Editing a nanobody against a molybdopterin synthase sulfur carrier subunit

The target is the molybdopterin synthase sulfur carrier subunit from an Acidobacteriota bacterium, a small protein that carries the sulfur used in making the molybdenum cofactor. The sequence shown may be one domain of it.

Target sequence: MRVQVLFFGVLRDLVGRASETLELDEDATVADVLEHYQSRIPKIREMLPSLALSVNQHYSGPGAVLGNGDEVALLPPVSGGACR

The site combines two kinds of surface. One is a helical stretch with charged and polar residues (D32, E35, Q38, R45, E46) set among greasy ones (A31, L34, L48). The other is made of loops and a strand: P49, S50 and L51 lead into A52 and L53, and further along the chain Y59 to V65 form a glycine-rich loop.

The binder is a nanobody, a single antibody domain that reaches its target mainly through three loops, CDR1, CDR2 and CDR3. Its residues are numbered sequentially along the chain.

Starting design: QVQLQESGGGLVQAGGSLRLTCALSERVSRGYYLGWFRQPPGKEREFVASLYLKSGNTHYTDSVKGRFTISRDNAENTLYLQMNSLKTEDTAVYYCAAIDLSSRRSFIPTTYWGQGTQVTVSS

A model of the two together, with the target as the first chain:
Amino acid sequence: MRVQVLFFGVLRDLVGRASETLELDEDATVADVLEHYQSRIPKIREMLPSLALSVNQHYSGPGAVLGNGDEVALLPPVSGGACR
Amino acid sequence: QVQLQESGGGLVQAGGSLRLTCALSERVSRGYYLGWFRQPPGKEREFVASLYLKSGNTHYTDSVKGRFTISRDNAENTLYLQMNSLKTEDTAVYYCAAIDLSSRRSFIPTTYWGQGTQVTVSS
């Protein structure tokens, strides 16, 4: 299945883009998205205890199961407090 | 609530080895990240190594790759860090951490920390 991953704050700067499509196994969770990016974005390893997460514009835990076409947002502490 | 207790720290000569042990007070689900962080003198806590229980995948910070090995035993309640070829730069308080990635509701992953164990590498 495919999901869209949205990068905010420092993560957007590190990746160099606001979003990308990620191919995942069926029944993948937000945690699996985080695991995928561990090698590419080493900063995630250090910020996991403070990283806010959302699915389809609603705050969601890392155990949330994803469906095809879902949007997963990775919200560093600065972005997590911003009003949008 | 899981509790973590580190042991195995101490004073060791450069080039030596230590094995850190982290005892968890209860079994955790496969949705947990288990890891080691360290705080060198006068610096912020930094990532060292992790093990994602669901996949078995490990990650290491570049400065310890090839020298440190994260593992767990058959009981799954104990995490290890084998530290070989120690350098003076490895001097720090080492913390064991359990990061709960299984919750569907806690939108910031809950992290449980140990109290830390001092590792001092002398030249």
């Amino acid at each position: 299945m495919r999901v869209q991953v949205l990068f905010f704050g420092v993560l957007r700067d590190l990746v160099g883009r606001a979003s990308e499509t990620l191919e995942l196994d069926e029944d993948a969770t937000v945690a699996d998205v985080l695991e995928h990016y561990q090698s590419r974005i080493p900063k995630i390893r250090e910020m996991l205890p403070s990283l806010a997460l959302s699915v389809n514009q609603h705050y969601s835990g890392p155990g949330a199961v994803l469906g095809n076409g879902d949007e997963v947002a990775l919200l560093p502490p600065v972005s997590g407090g911003a009003c949008r | 609530q899981v509790q973590l207790q580190e042991s195995g720290g101490g004073l060791v000569q450069a080039g030596g080895s230590l094995r850190l042990t982290c005892a968890l007070s209860e079994r955790v689900s496969r949705g947990y990240y288990l890891g080691w962080f360290r705080q060198p003198p006068g610096k912020e806590r930094e990532f060292v190594a992790s093990l994602y229980l669901k996949s078995g995948n490990t990650h290491y910070t570049d400065s310890v790759k090839g020298r440190f090995t994260i593992s767990r035993d058959n009981a799954e309640n104990t995490l290890y860090l084998q530290m070989n070829s120690l350098k003076t730069e490895d001097t720090a308080v080492y913390y064991c951490a359990a990061i709960d990635l299984s919750s569907r509701r806690s939108f910031i992953p809950t992290t449980y920390w140990g109290q830390g164990t001092q590792v001092t590498v002398s030249s």

In the starting model, CDR2 faces the helical side: K54 forms a salt bridge with target D32, while N57 and H59 hydrogen-bond to target E35. CDR3 covers the rest. Its L101, S103, R104 and F107 make backbone-to-backbone hydrogen bonds with the target, and I99, I108 and P109 supply greasy contact. Every structure here is a computed model, and every verdict on binding is a prediction drawn from the modeled interface, not a laboratory measurement.

What happens if a long, charged CDR3 side chain becomes an aromatic one? The first variant is R104->Y. In the starting design, R104 bonds through its backbone to target G61 and lies against G63 and A64. Predicted affinity is lower, so R104 stays. Y104 keeps the backbone bond and the contact with G63 but loses A64, which suggests that tyrosine covers this loop less fully than arginine does.

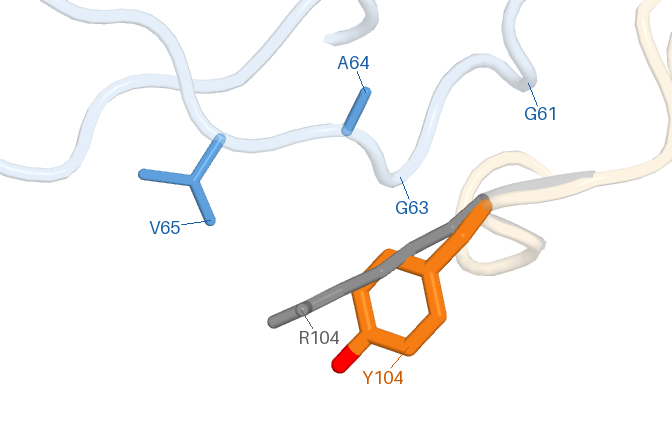
Close-up of R104->Y near target residues G61, G63, A64 and V65, with the old side chain gray, the new one orange and the target blue. Each close-up shows one of several predicted models, with close polar atoms joined by dashes; the discussion ignores those that don't recur across predictions.

Can CDR2 become greasier? The next variant is S55->A + H59->L. S55 only grazes target E35, whereas H59 hydrogen-bonds to E35 and rests against Q38 and R45. Predicted affinity is far lower, and the working design is unchanged. The model finds no dependable placement for either new residue. Leucine cannot hydrogen-bond through its side chain, a likely handicap beside E35, though the two edits are not separated.

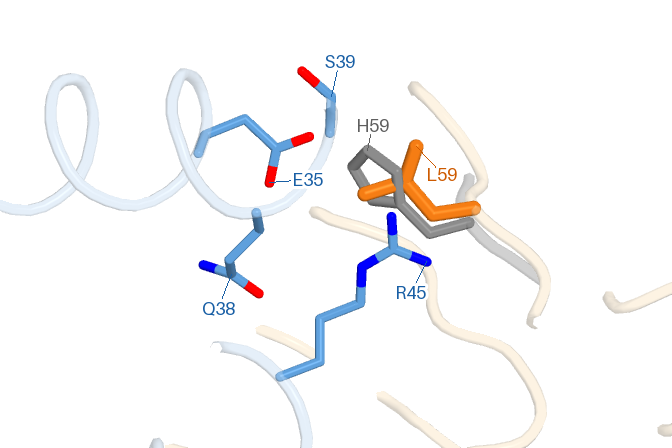
Close-up of H59->L with target residues E35, Q38, S39 and R45.

Does tyrosine at 104 fare differently in other company? This variant is S55->T + R104->Y + R105->K. S55 and R105 make only glancing contact, with target E35 and G61 respectively, while R104 has the contacts described above. Once more predicted affinity is lower, and none of the three is kept. T55 and K105 still graze the same residues. Y104 now touches A64 but not G63, so again it appears to cover only part of what arginine covers.

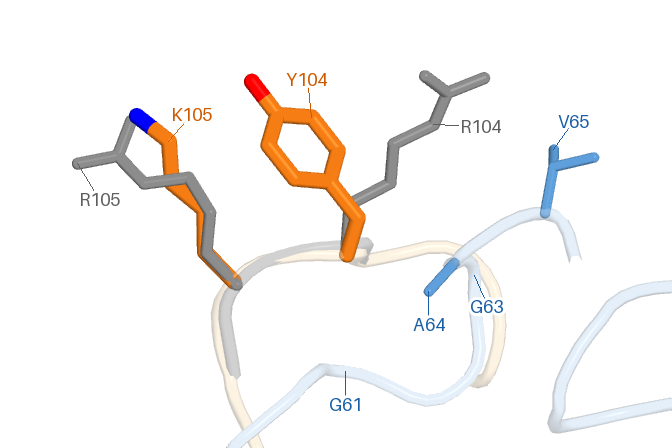
Close-up of R104->Y and R105->K with target residues G61, G63, A64 and V65.

What if one CDR3 position loses its side chain and a nearby one gains a large ring? The variant is D100->G + S103->Y. D100 merely brushes target P62, and S103 holds a backbone-to-backbone hydrogen bond with G63. Predicted affinity drops a long way, and the working design stands. The whole pose shifts: Y103 just skims S60 and G61, L101 loses P62 and its bond to G63, and R104 loses its bond to G61. New contacts by F37, F47 and Y52 do not make up for this. Tyrosine is much bulkier than serine, so crowding is a plausible cause, but G100 may contribute.

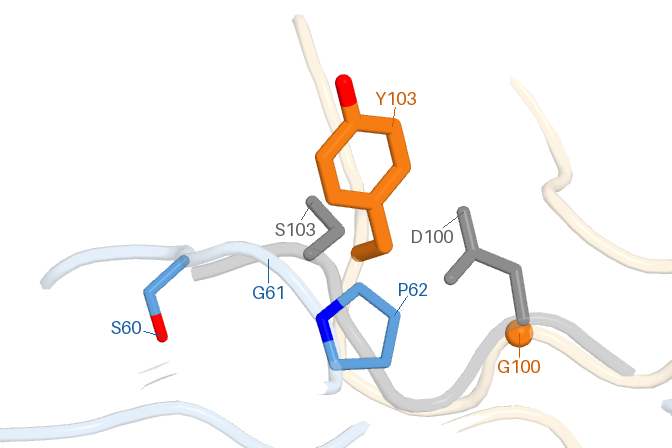
Close-up of S103->Y and D100->G near target residues S60, G61 and P62, with the old binder laid onto the new pose.

Would a larger side chain make more of target P49? Here the edit is T111->F alone, at the end of CDR3, where T111 sits against P49. The result is far lower predicted affinity, and T111 remains. F111 still touches P49, and Y52 gains a hydrogen bond to D32. However, F47 loses E46, I99 loses L48 and R104 loses A64. The added bulk probably disturbs neighboring contacts without earning a new one of its own.

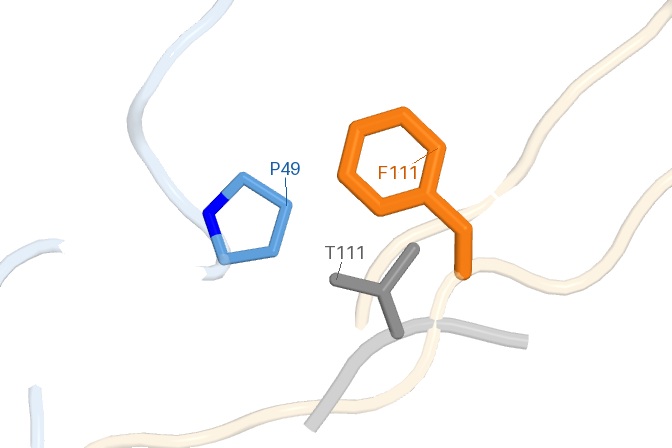
Close-up of T111->F with target residue P49.

Can a charged residue replace a proline in CDR3? The variant is L101->I + R105->Y + P109->R. L101 touches target A31 and P62 and bonds through its backbone to G63; R105 grazes G61; P109 lies against L53 and P62. The model puts predicted affinity lower, and all three edits are dropped. The side chain of R109 does hydrogen-bond to the backbone of L48 and L51, and it contacts P49 and P62, but the contact with L53 is gone. I101 loses A31, and Y33 no longer rests on Q38 or L48. Placing a charge where a greasy proline met leucine may be part of the cost.

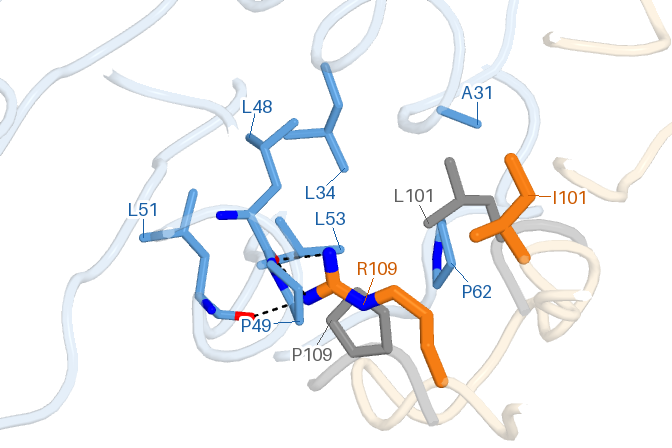
Close-up of P109->R and L101->I with target residues A31, L34, L48, P49, L51, L53 and P62.

Does an aromatic ring suit position 108? The variant is N57->H + D100->G + I108->F. N57 hydrogen-bonds to target E35, D100 brushes P62, and I108 nestles against S50, L51 and A52. Far lower predicted affinity follows, so these edits go no further. No edited residue has a reliable modelled position. Phenylalanine is larger than isoleucine and may not fit the same space, but the variant cannot show which edit does the harm.

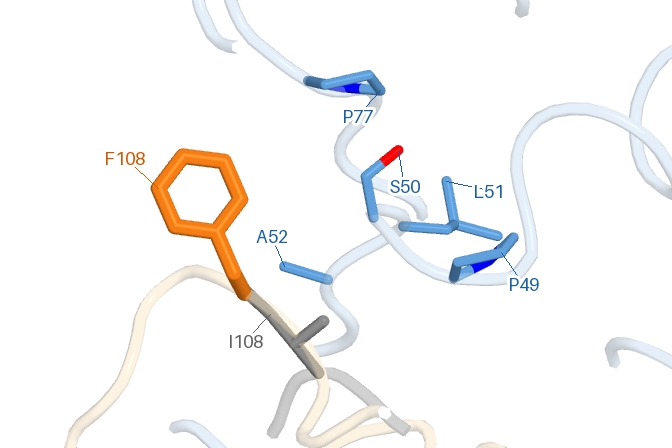
Close-up of I108->F with target residues P49, S50, L51, A52 and P77.

What if CDR3 gains two hydroxyl groups? This variant is L101->T + F107->Y. L101 has the contacts already given, and F107 lies against target A52, Y59 and S60 while its backbone bonds to L53. Predicted affinity is higher, and both edits join the working design. T101 gives up A31 but keeps P62 and the bond to G63, and Y107 keeps every contact F107 had. Elsewhere, Y52 gains a hydrogen bond to D32. That gain may help, but the contacts do not reveal which edit matters.

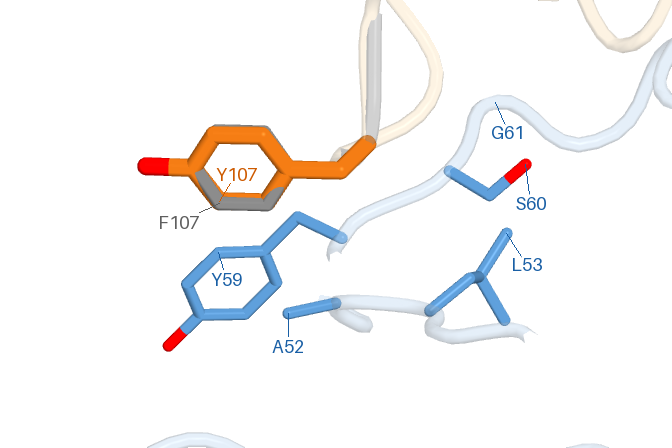
Close-up of F107->Y with target residues A52, L53, Y59, S60 and G61.

How much does the hydroxyl of Y33 count for? The variant is Y33->F + S102->R + S103->D. In the working design, Y33 hydrogen-bonds to target E35 and Q38 and rests on Q38 and L48. S102 grazes P62 and G63, and S103 bonds to G63 through its backbone. Predicted affinity is much lower, and nothing carries forward. F33 touches L34, E35 and L48 but has no hydroxyl with which to restore the lost hydrogen bonds, which may be part of the cost. D103 keeps its backbone bond, while Y107 loses S60 and I108 loses L51.

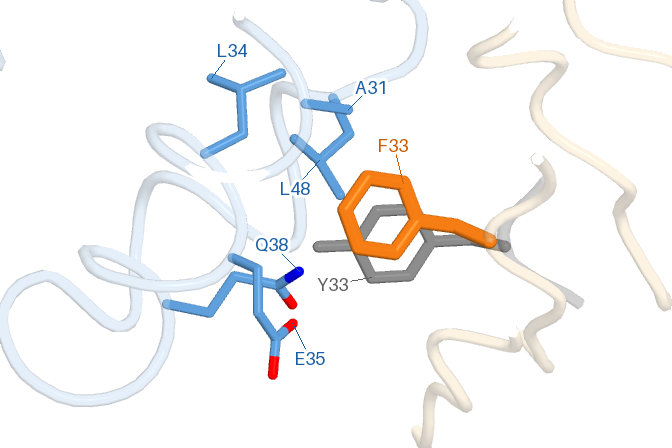
Close-up of Y33->F with target residues A31, L34, E35, Q38 and L48.

Could a positive charge in CDR2 exploit the acidic helix? The variant is S55->K + S103->Q. S55 barely reaches target E35, and S103 still holds its bond to G63. Despite the apparent charge match, predicted affinity is far lower, and both serines stay. K55 only skims D32. Q103 keeps the backbone bond, yet I108 loses L51 and P109 loses L53. Glutamine's extra size may crowd CDR3, although K55 could equally be at fault.

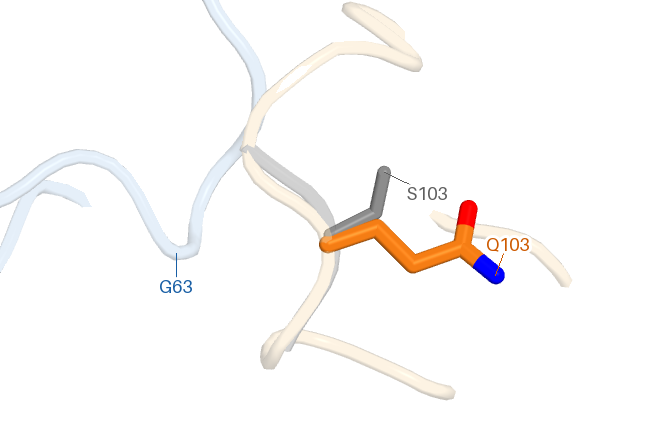
Close-up of S103->Q with target residue G63.

What about histidine in CDR1 with a large ring in CDR3? The variant is Y33->H + D100->W. Y33 has the polar and greasy contacts just described, and D100 only brushes target P62. The prediction is poor, with affinity far lower, and the working design is kept. Neither new residue settles into a trustworthy position, so the contacts give no clear cause.

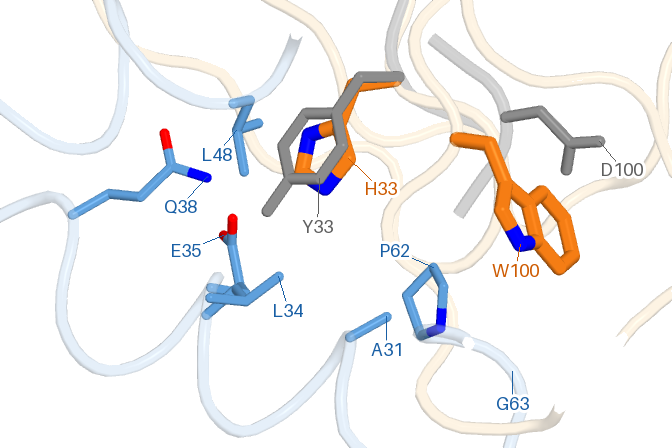
Close-up of Y33->H and D100->W near target residues A31, L34, E35, Q38, L48, P62 and G63, with the variant laid onto the earlier design's pose.

Can position 107 carry a charge? The variant is K54->R + S103->Y + Y107->D. K54 forms a salt bridge with target D32, S103 bonds to G63, and Y107 lies against A52, Y59 and S60 with a backbone bond to L53. Again predicted affinity is far lower, and the edits are set aside. The model gives no firm placement for any of them. Aspartate lacks the aromatic ring that filled this spot, a likely loss, but the other two edits may also contribute.

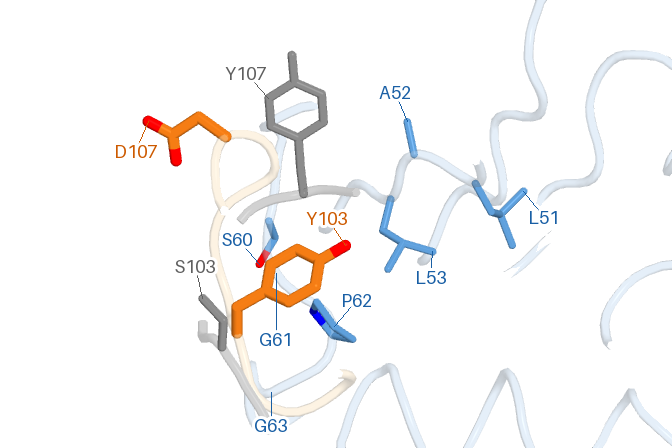
Close-up of Y107->D and S103->Y near target residues L51, A52, L53, S60, G61, P62 and G63, with the variant laid onto the earlier design's pose.

Is a greasy side chain without a ring enough at 107? This variant is S55->D + S103->N + Y107->L. S55 grazes target E35, while S103 and Y107 have the contacts just listed. Predicted affinity falls steeply, and the working design does not move. All three new residues lack a confident position. D55 would bring a negative charge near the negative E35, which may hurt, but the loss cannot be pinned on one edit.

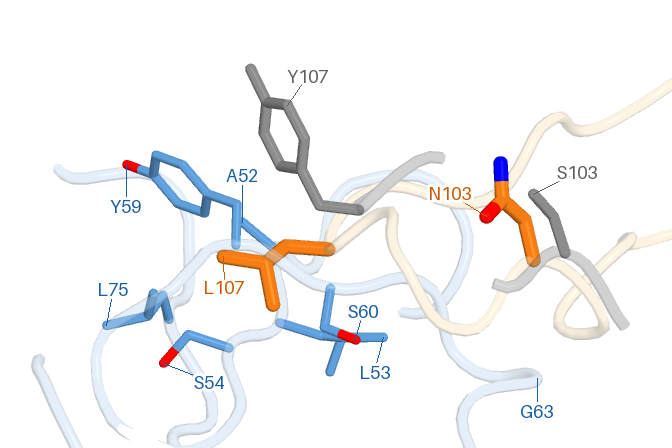
Close-up of Y107->L and S103->N near target residues A52, L53, S54, Y59, S60, G63 and L75, with the variant laid onto the earlier design's pose.

Does reversing a charge at the edge of CDR3 matter? The only edit is R105->E, at a position that just grazes target G61. Predicted affinity is higher, and E105 enters the working design. Its contact is the same light touch on G61, so the listed contacts do not explain the gain.

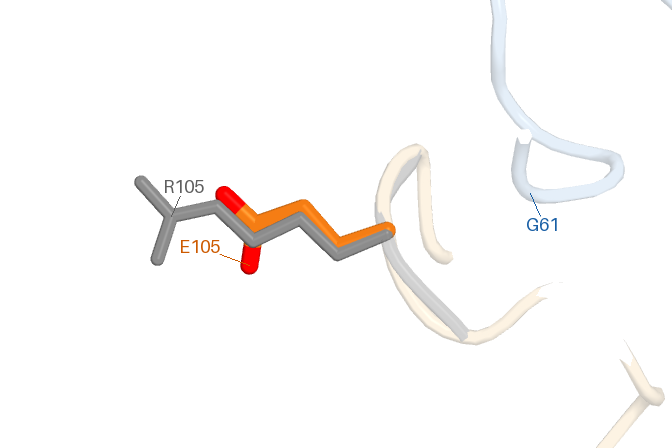
Close-up of R105->E with target residue G61.

How exact is the fit at position 108? Here I108->L stands alone, replacing a residue that rests on target S50, L51 and A52. Predicted affinity is far lower, and I108 stays. L108 touches the same three residues, but Y107 loses S60 and P109 loses L53. The two side chains match in size and greasiness, so their different shapes are the likeliest reason.

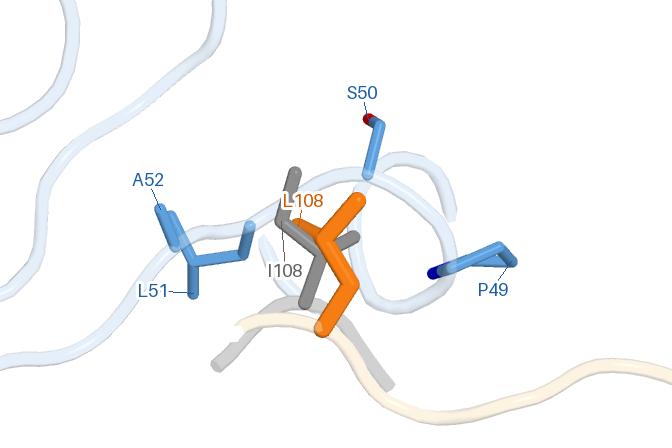
Close-up of I108->L with target residues P49, S50, L51 and A52.

Would a smaller branched side chain serve there instead? The variant is S102->L + I108->V. S102 only grazes target G63, and I108 is as before. This too brings far lower predicted affinity, and neither edit is adopted. L102 still just brushes G63. V108 reaches S50 and A52 but not L51, as its smaller size might lead one to expect, though L102 may share the blame.

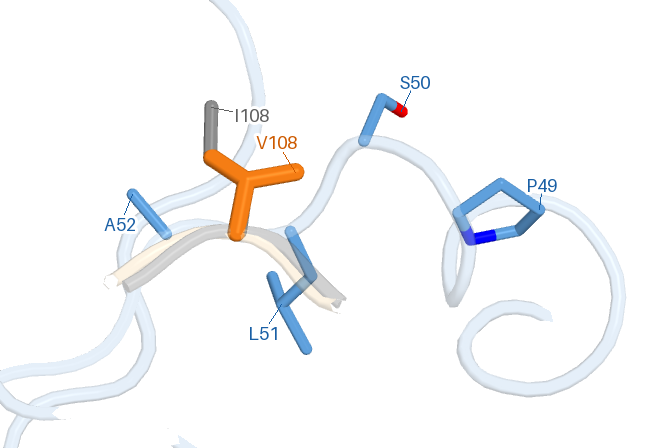
Close-up of I108->V with target residues P49, S50, L51 and A52.

What if the large ring moves from CDR1 to CDR2? The variant is Y33->L + Y52->W + T101->L. Y33 bonds to target E35 and Q38 and rests on Q38 and L48; Y52 touches A31 and E35 and bonds to D32; T101 touches P62 and bonds to G63. Predicted affinity is higher, and all three edits are kept. L33 now only grazes L48, but W52 spreads over L34, E35, Q38 and L48, and L101 regains A31. S55 gains a hydrogen bond to E35, and H59 gains one to Q38. Tryptophan's large aromatic surface probably makes up for what Y33 gave, though the three edits are not separated.

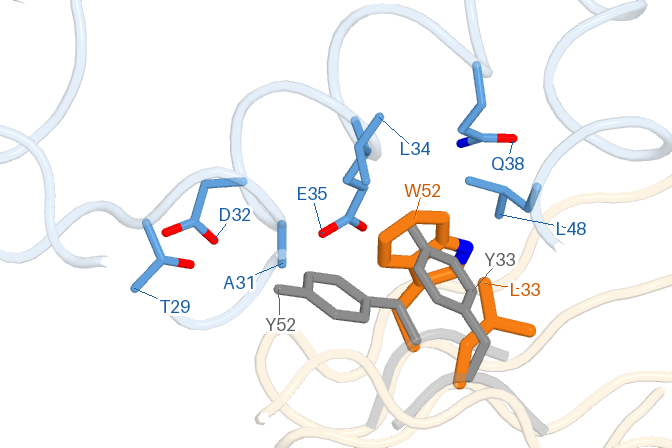
Close-up of Y52->W and Y33->L with target residues T29, A31, D32, L34, E35, Q38 and L48.

This last variant is the best design overall, with predicted affinity far higher than the start. It differs from the start by Y33->L, Y52->W, R105->E and F107->Y, since position 101 has returned to leucine.

Final design: QVQLQESGGGLVQAGGSLRLTCALSERVSRGYLLGWFRQPPGKEREFVASLWLKSGNTHYTDSVKGRFTISRDNAENTLYLQMNSLKTEDTAVYYCAAIDLSSRESYIPTTYWGQGTQVTVSS

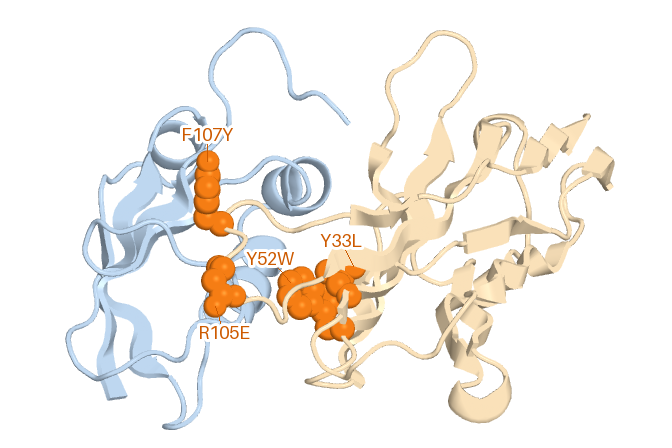
The whole final complex, with the target pale blue, the binder pale orange and the side chains that differ from the start shown as orange spheres.

What does this target want from a binder? On the helical side, the predictions favor a broad aromatic at binder position 52, over target L34, E35, Q38 and L48, with polar or positive neighbors for the acidic residues: K54 for D32, S55 and N57 for E35, and H59 for Q38. Every replacement tried at 54, 55, 57 or 59 lowers predicted affinity, but always alongside other edits. Position 33 depends on its surroundings: leucine appears only in a favorable variant that also has W52, while phenylalanine and histidine appear in unfavorable ones.

On the loop side, the predictions favor an aromatic at 107, an isoleucine at 108 and an arginine at 104. The cases against leucine at 108 and tyrosine at 104 are the firmest, because each is tested alone. Small S103 and greasy P109 also look worth keeping, though their replacements are never isolated. Position 101 accepts leucine or threonine in favorable variants, and glutamate at 105 helps for reasons the contacts leave open. The main things to avoid are extra bulk at 111, where phenylalanine fails alone, and probably bulk at 103 or loss of the ring at 107. New contacts are no guarantee of a gain: several variants add some and are still predicted to bind less well.